# Antibody Fv variants against a bacterial nucleotidyl transferase domain protein

The target was a bacterial polymerase nucleotidyl transferase domain-containing protein.

Target sequence: MPRITPYDEQILTYMKAHGASRVGVFGSYARGEARKDSDLDLLVSFSQQQSLLGLIRMERELSELVGVKIDLLTEQAISPYLIERIRRELKVIPQ

Starting Fv, numbered sequentially along each chain: VH: EVQLVQSGAEVKKPGSSVKVSCKASGGTSSNYITSWVRQAPGQGLEWMGGIMPSLGITNYAQKFQGRVTITADESTSTAYMELSSLRSEDTAVYYCARLDFGPDEDVPDEISWGQGTLVTVSS VL: NFMLTQPHSVSESPGKTVTISCTRSSGSISSRYVYWYQQRPGSAPTTVIYRNDERQSGVPDRFSGSIDSSSNSASLTISGLKTEDEADYYCQSADFFSMTRVFGGGTKLTVL

Here is the predicted structure of the unmutated complex.
Amino acid sequence: MPRITPYDEQILTYMKAHGASRVGVFGSYARGEARKDSDLDLLVSFSQQQSLLGLIRMERELSELVGVKIDLLTEQAISPYLIERIRRELKVIPQ
Amino acid sequence: EVQLVQSGAEVKKPGSSVKVSCKASGGTSSNYITSWVRQAPGQGLEWMGGIMPSLGITNYAQKFQGRVTITADESTSTAYMELSSLRSEDTAVYYCARLDFGPDEDVPDEISWGQGTLVTVSS
Amino acid sequence: NFMLTQPHSVSESPGKTVTISCTRSSGSISSRYVYWYQQRPGSAPTTVIYRNDERQSGVPDRFSGSIDSSSNSASLTISGLKTEDEADYYCQSADFFSMTRVFGGGTKLTVL
């Protein structure tokens, strides 16, 4: 599968080390519409439930590692209405 | 408070390699990023690359890709930068900088700097 | 790649306020974090501002960082200038499509 972002390898390595079972990209990067002002939107599944503070820490650390503002979401944090829209465009970073 | 102490100044011949060390003390975080930045005489700062040692993730500036290798030894809290195929324009002070992530929201993230290592490349 | 353009030098009297600009040539300044570093002559850099506007520990509150999207620039503002503030100041930000970090050219602040 082709790269979804320039950061796929780093994102996957970081998130798997923090308990992620699956890392998906959505939004402008997934649609191939990313501009020079785009944040990077991630939908992540975890093996164990994560606290809100834990997610904020991961978002901060990953943003510093790759140099782009990360918007880190889980399925539990998104309304059922929005999750269906996200799933239609979701691209999973291959292991 | 993290303190970074770098190895001493070096004089190198063109075509050789140099390896600069950066030893940290006082840090308690297991998650940190160490970057390398150089400064040629009378010039500004130039980013070379960095490493997140806990995960082995490295990133290099395109200009240095293929010539620079950044490594770390967590057991000694030491990062290394090796620059190969040295030329006179590589004469610079080489700095390490380390971003330590706070363990919780009450402890802010911190960026600390080493004292610098002068590398002089001359015949 | 992109550039961060800073004025080469600025000067101001003790007790006054100075603003050092950092203009991004391509892409939005607000889409990547901006950092500010101080370097006194003969010394290693020290960190002043983390992630646009957060002061590092030990940095006086007379130092502040800001982002102005309309001019596509970041600013370091130093109020109540002291002679000890005389130094070079560098901004830094990241590229959009690589993990490369880029420094501005630096600004020499003279306190007269």

All structures and binding effects described here were computed, not measured.

## The heavy and light CDR3 loops

Predicted affinity following heavy Gly102→Tyr turned out about unchanged, so the starting design remained the template, the best design so far. Glycine and tyrosine both hydrogen-bonded to target Arg60 through their backbone. The aromatic ring added no contact, which probably explained its lack of effect.

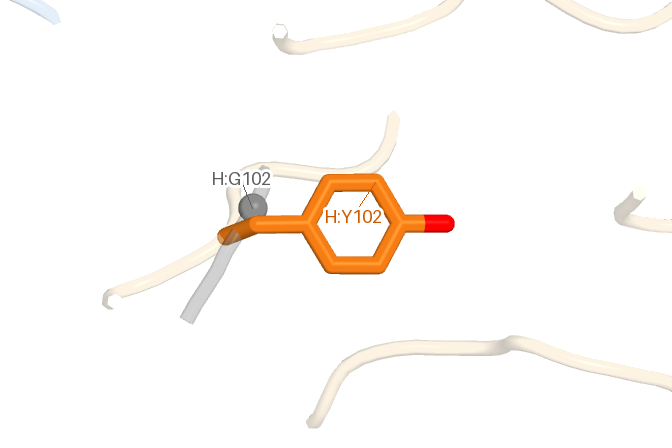
Heavy Gly102→Tyr is shown with the old residue in gray and the new in orange, with no target residue (blue in other close-ups) near enough to be drawn. Throughout, dashed lines are the polar contacts of just the one model drawn; the description keeps to bonds found in a majority of the models.

With light Arg101→Thr, binding was expected to be severely compromised. The arginine had hydrogen-bonded to the backbone of target Glu64, whereas the variant could not be placed reliably on the target. Threonine was probably too short to reach that backbone.

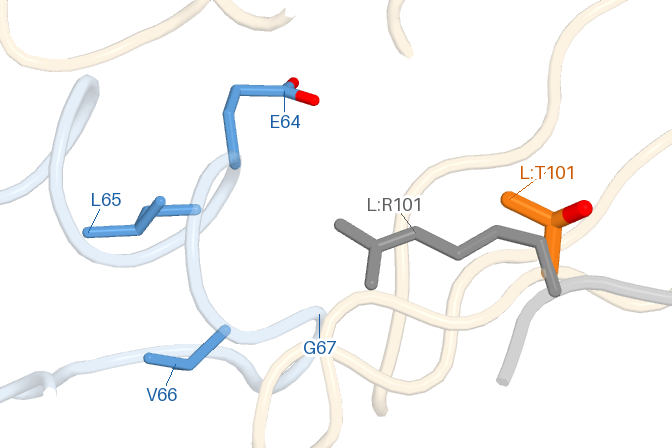
Light Arg101→Thr is laid onto the template's pose beside target Glu64, Leu65, Val66 and Gly67.

The light Asp95→Tyr variant's affinity was estimated to be far lower than the template's. The aspartate had only grazed target Tyr7 and Gly67, yet its replacement left no dependable binding geometry. Such faint contacts did not explain the loss, although a bulky ring may have crowded the interface or distorted the loop.

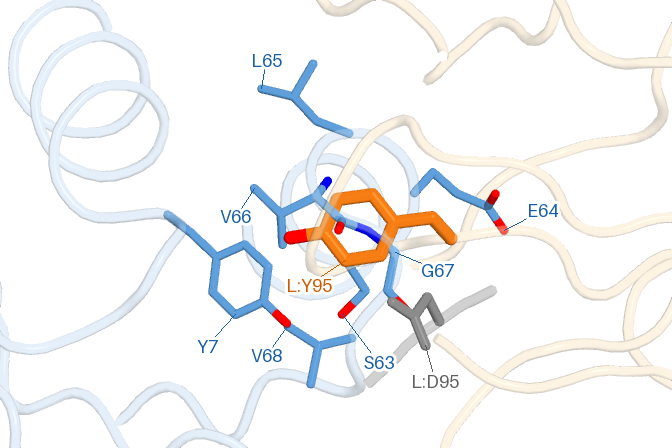
Light Asp95→Tyr is laid onto the template's pose with target Tyr7 and Ser63 through Val68.

## The CDR1 loops

Computed affinity after heavy Asn31→Ser came out higher, and this variant became the template. Asparagine had both hydrogen-bonded to target Glu61 and rested against it, while serine kept only the bond. The small hydroxyl side chain may have satisfied the carboxylate with less crowding.

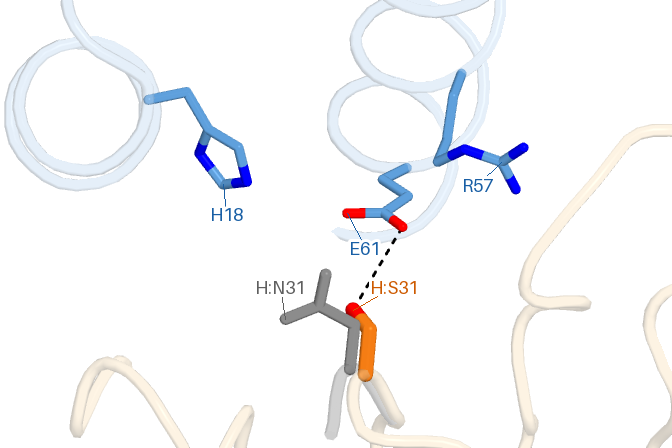
Heavy Asn31→Ser is shown with target His18, Arg57 and Glu61.

Making light Gly27→Thr was predicted to impair binding, and the glycine stayed. Both residues only brushed target Lys36. Nearby, the backbone hydrogen bond to target Lys69 passed from light Ser30 to light Ser31, suggesting that a branched residue in place of flexible glycine had shifted the loop.

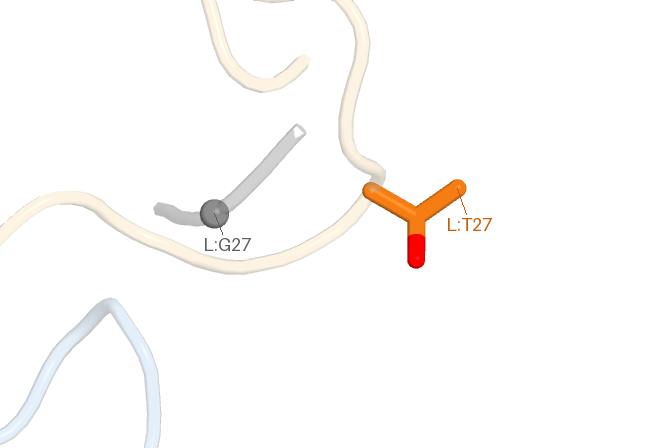
Light Gly27→Thr is shown with the template laid onto the variant's pose and no target residue within drawing range.

## Around target Arg60 and Glu64

The heavy Asp109→Lys variant's affinity was estimated to be lower than the template's. Aspartate had formed a salt bridge with target Arg60. Lysine still lay against that arginine but put two positive charges together, the likely cause of the decline. A new contact between light Phe97 and target Arg35 did not make up for it.

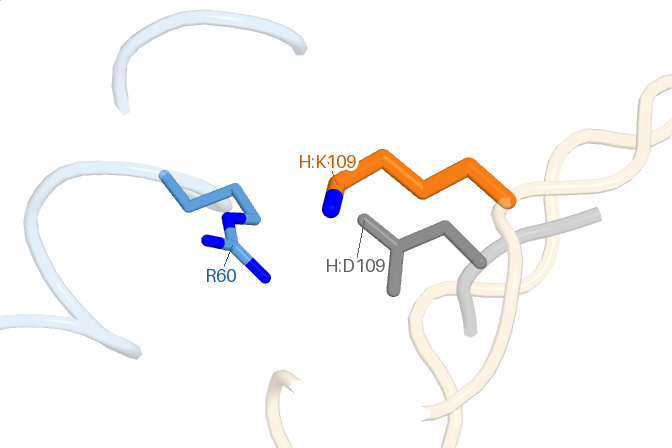
Heavy Asp109→Lys is shown with target Arg60.

Modelled affinity following light Tyr50→Trp was about the same, and the template kept its tyrosine. This framework residue had pressed against target Glu64 and hydrogen-bonded to it, whereas tryptophan hardly reached it. The bond from light Ser30 to target Lys69 also disappeared. Two gains may have compensated: light Arg51 settled against target Glu64, and the heavy Thr58 backbone bonded to target Gln10.

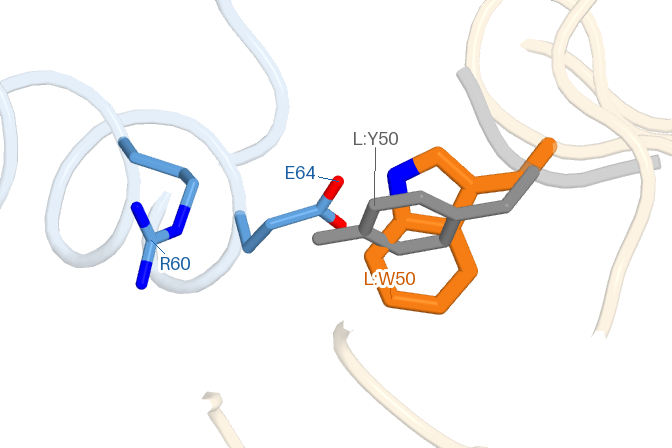
Light Tyr50→Trp is shown with target Arg60 and Glu64.

With heavy Phe101→His, binding was predicted to suffer greatly. The phenyl ring had lain across target Glu61 and Glu64, and the variant gave no trustworthy placement. Even charged helix residues offer nonpolar carbon along their side chains, which the smaller, more polar histidine probably covered less well.

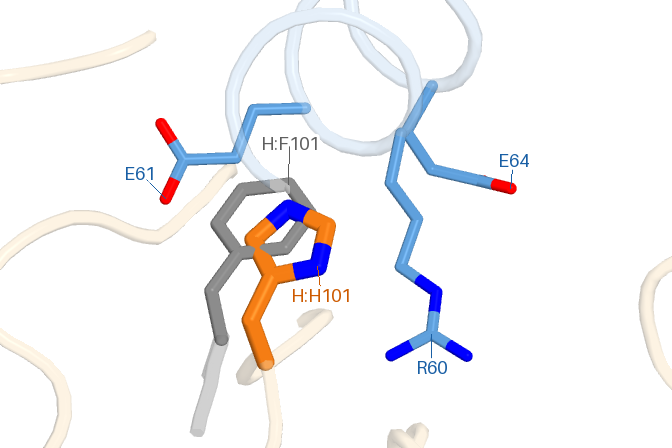
Heavy Phe101→His is shown with target Arg60, Glu61 and Glu64.

## The target helix and surrounding loops

A variant combining heavy Glu105→Asp, light Ser30→Arg and light Met99→Asp had an estimated affinity far below the template's. Heavy Glu105 had only skimmed target Leu53, light Ser30 had bonded through its backbone to target Lys69, and light Met99 had nestled against target Tyr7, Gln10 and Val66. No convincing complex emerged afterward. A carboxylate in the methionine's partly nonpolar site was one plausible cause, but the replacements were not tested separately.

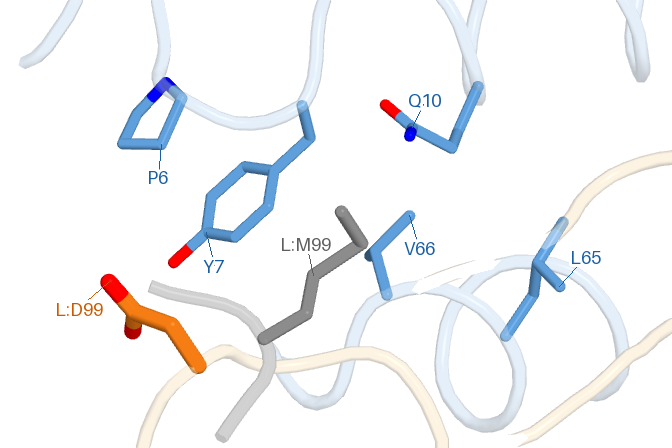
Light Met99→Asp is laid onto the template's pose with target Pro6, Tyr7, Gln10, Leu65 and Val66.

Predicted affinity following heavy Ile33→Val turned out much lower. Isoleucine had fitted against target Glu64 and Leu65, while valine held no consistent contact. The replacement removed only one carbon, so reach appeared to matter here as well as hydrophobicity.

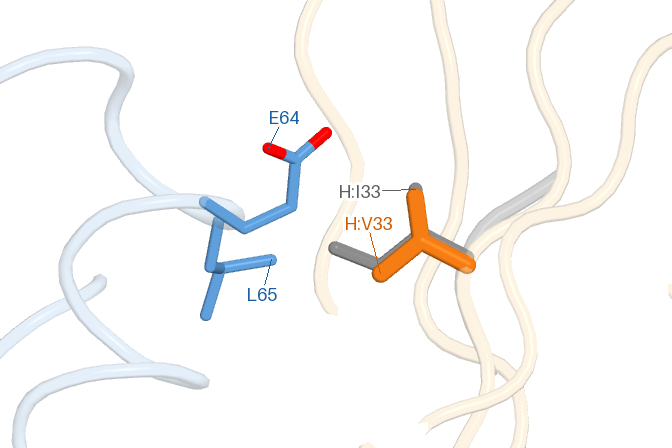
Heavy Ile33→Val is shown with target Glu64 and Leu65.

Introducing light Ser31→Arg was expected to weaken binding. Serine had hydrogen-bonded to the backbone of target Lys36 and Asp37. Arginine stayed against target Asp37 and gained a salt bridge with target Asp39, but lost those bonds. An ion pair on a long, flexible side chain was apparently a poor exchange for them.

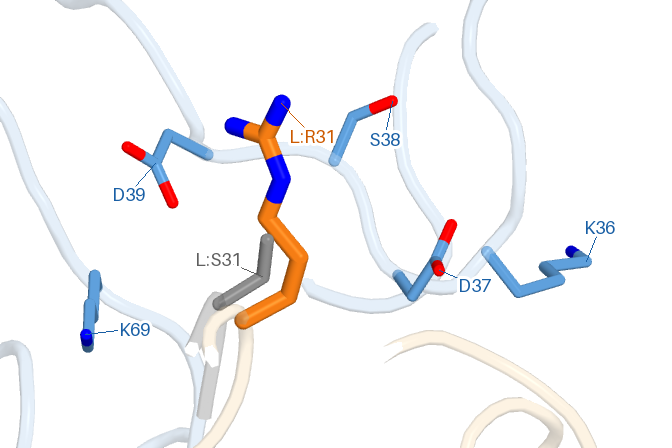
Light Ser31→Arg is shown with target Lys36 through Asp39 and Lys69.

The heavy Ile33→His variant's affinity was estimated to be far lower than the template's. Where isoleucine had sat against target Glu64 and Leu65, histidine yielded no reliable arrangement of the complex. Together with the valine result, this suggested a closely fitted site that accepted neither a shorter aliphatic group nor a polar ring.

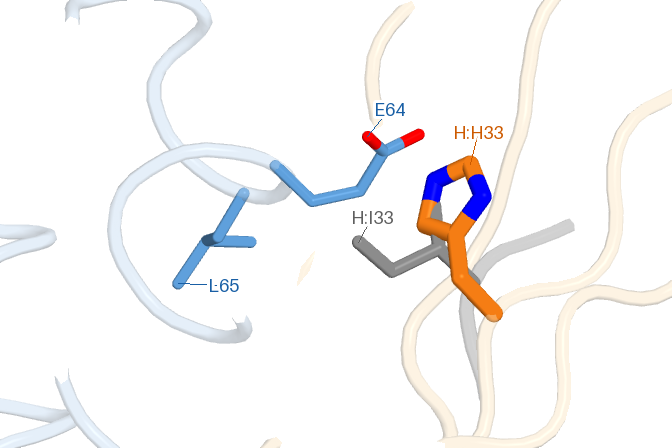
Heavy Ile33→His is shown with target Glu64 and Leu65.

## Light CDR1 and the CDR3 loops

Computed affinity after light Arg32→Asn came out higher, and the variant became the template. Asparagine kept the hydrogen bond to the backbone of target Gly67 but gave up arginine's contact with target Val68. Light Phe96 gained packing against target Thr5 and Pro6, and light Ser31 formed a backbone-to-backbone bond with target Lys69. In exchange, light Ser28 and Ser31 eased away from target Asp37, and light Phe96 lost its backbone bond to target Tyr7. The shorter side chain may have let the light loops seat more favorably.

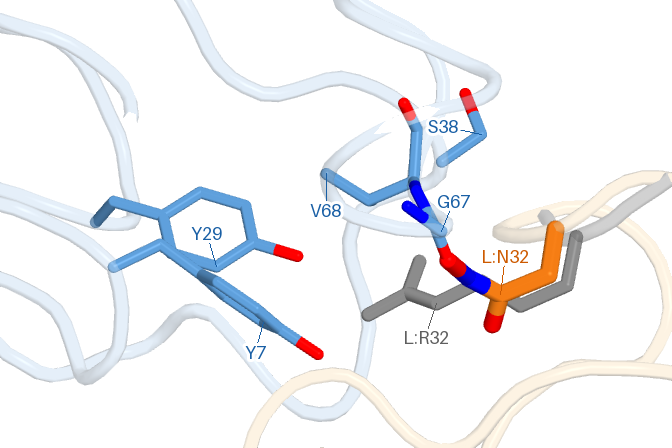
Light Arg32→Asn is shown with target Tyr7, Tyr29, Ser38, Gly67 and Val68.

With heavy Gly102→Leu, light Ser98→Arg and light Met99→Lys made together, binding was predicted to improve, and all three entered the template. Heavy Leu102 lost the backbone bond to target Arg60, and light position 98 had no lasting contact before or after. Light Lys99 preserved methionine's packing against target Pro6 and Tyr7 and added a hydrogen bond to the Pro6 backbone, despite the nearby positive charge of target Arg3.

Elsewhere, heavy Glu105 gained a salt bridge with target Arg57 and light Arg51 bonded to the backbone of target Arg60, while light Ser31 lost its bond to target Lys69. The benefit may have been partly indirect and could not be assigned to any one replacement.

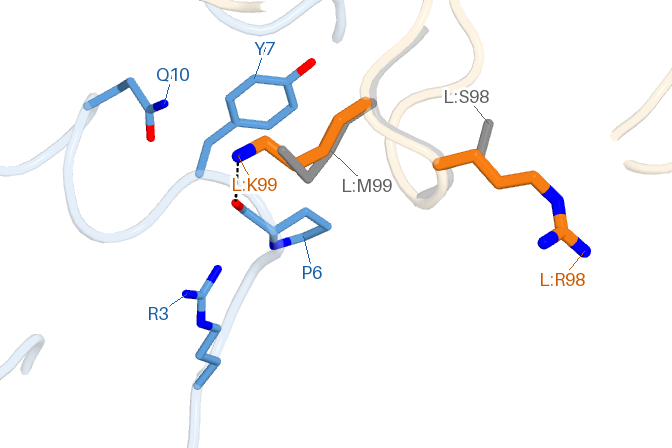
Light Met99→Lys and Ser98→Arg are shown with target Arg3, Pro6, Tyr7 and Gln10.

The variant carrying heavy Ser31→Asn, light Ser28→Ile and light Ser30→Glu had an estimated affinity close to the template's and was not carried forward. Heavy Asn31 kept the hydrogen bond to target Glu61 and again leaned on it. Light Ile28 lay against target Asp37 and Ser38, where serine had scarcely met Asp37. Light Glu30 retained the backbone bond to target Lys69, and light Ser31 regained its own. Since serine had been favored at heavy position 31 when tested alone, opposing effects may have cancelled.

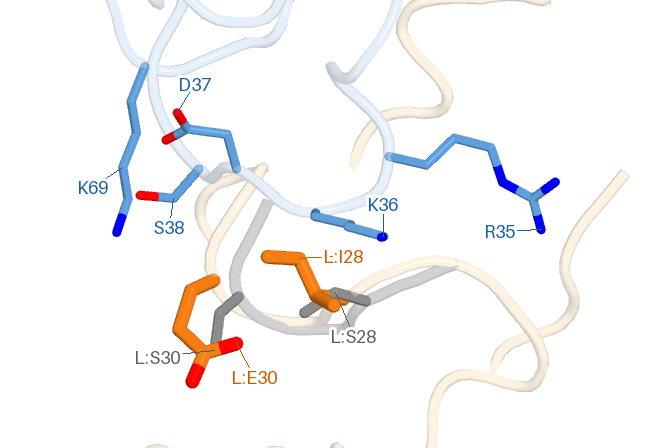
Light Ser28→Ile and Ser30→Glu are shown with target Arg35 through Ser38 and Lys69.

## The whole interface

The best design overall carried heavy Asn31→Ser and Gly102→Leu with light Arg32→Asn, Ser98→Arg and Met99→Lys. Its predicted binding was far better than the starting design's, and its interface was modelled with confidence.

Its sequence: VH: EVQLVQSGAEVKKPGSSVKVSCKASGGTSSSYITSWVRQAPGQGLEWMGGIMPSLGITNYAQKFQGRVTITADESTSTAYMELSSLRSEDTAVYYCARLDFLPDEDVPDEISWGQGTLVTVSS VL: NFMLTQPHSVSESPGKTVTISCTRSSGSISSNYVYWYQQRPGSAPTTVIYRNDERQSGVPDRFSGSIDSSSNSASLTISGLKTEDEADYYCQSADFFRKTRVFGGGTKLTVL

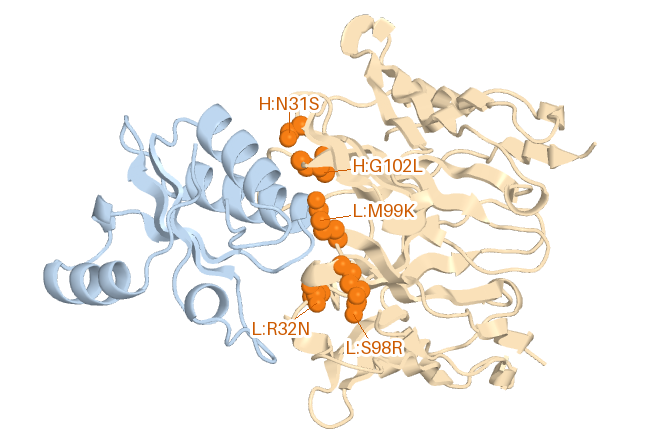
The whole complex is shown with the target in pale blue, the binder in pale orange and the side chains that differ from the start as orange spheres.

The predictions favored a binder centered on the target helix around Arg60, Glu61, Glu64 and Leu65. Nonpolar cover from heavy Ile33 and Phe101, the reach of light Arg101 to the target backbone, and an acid at heavy 109 facing target Arg60 were each preferred to the alternatives tried. Light Tyr35, Tyr50 and Arg51 gave target Glu64 polar partners, though tryptophan was tolerated at light 50. Heavy Met52, Leu55 and Ile57 covered the area around target Tyr14, and light Phe96 lay in a broad hydrophobic patch, but these were never varied.

Toward the edges, the models favored compact hydrogen-bonding residues: serine at heavy 31 and light 31, and asparagine at light 32. Heavy 102 accommodated larger residues, and long side chains appeared to suit light 99, although that evidence came only from combined replacements. The predictions argued against shortening heavy Ile33 or light Arg101, histidine at heavy 33 or 101, lysine at heavy 109, arginine at light 31, and added bulk at light Gly27 or Asp95, even though those two residues hardly met the target.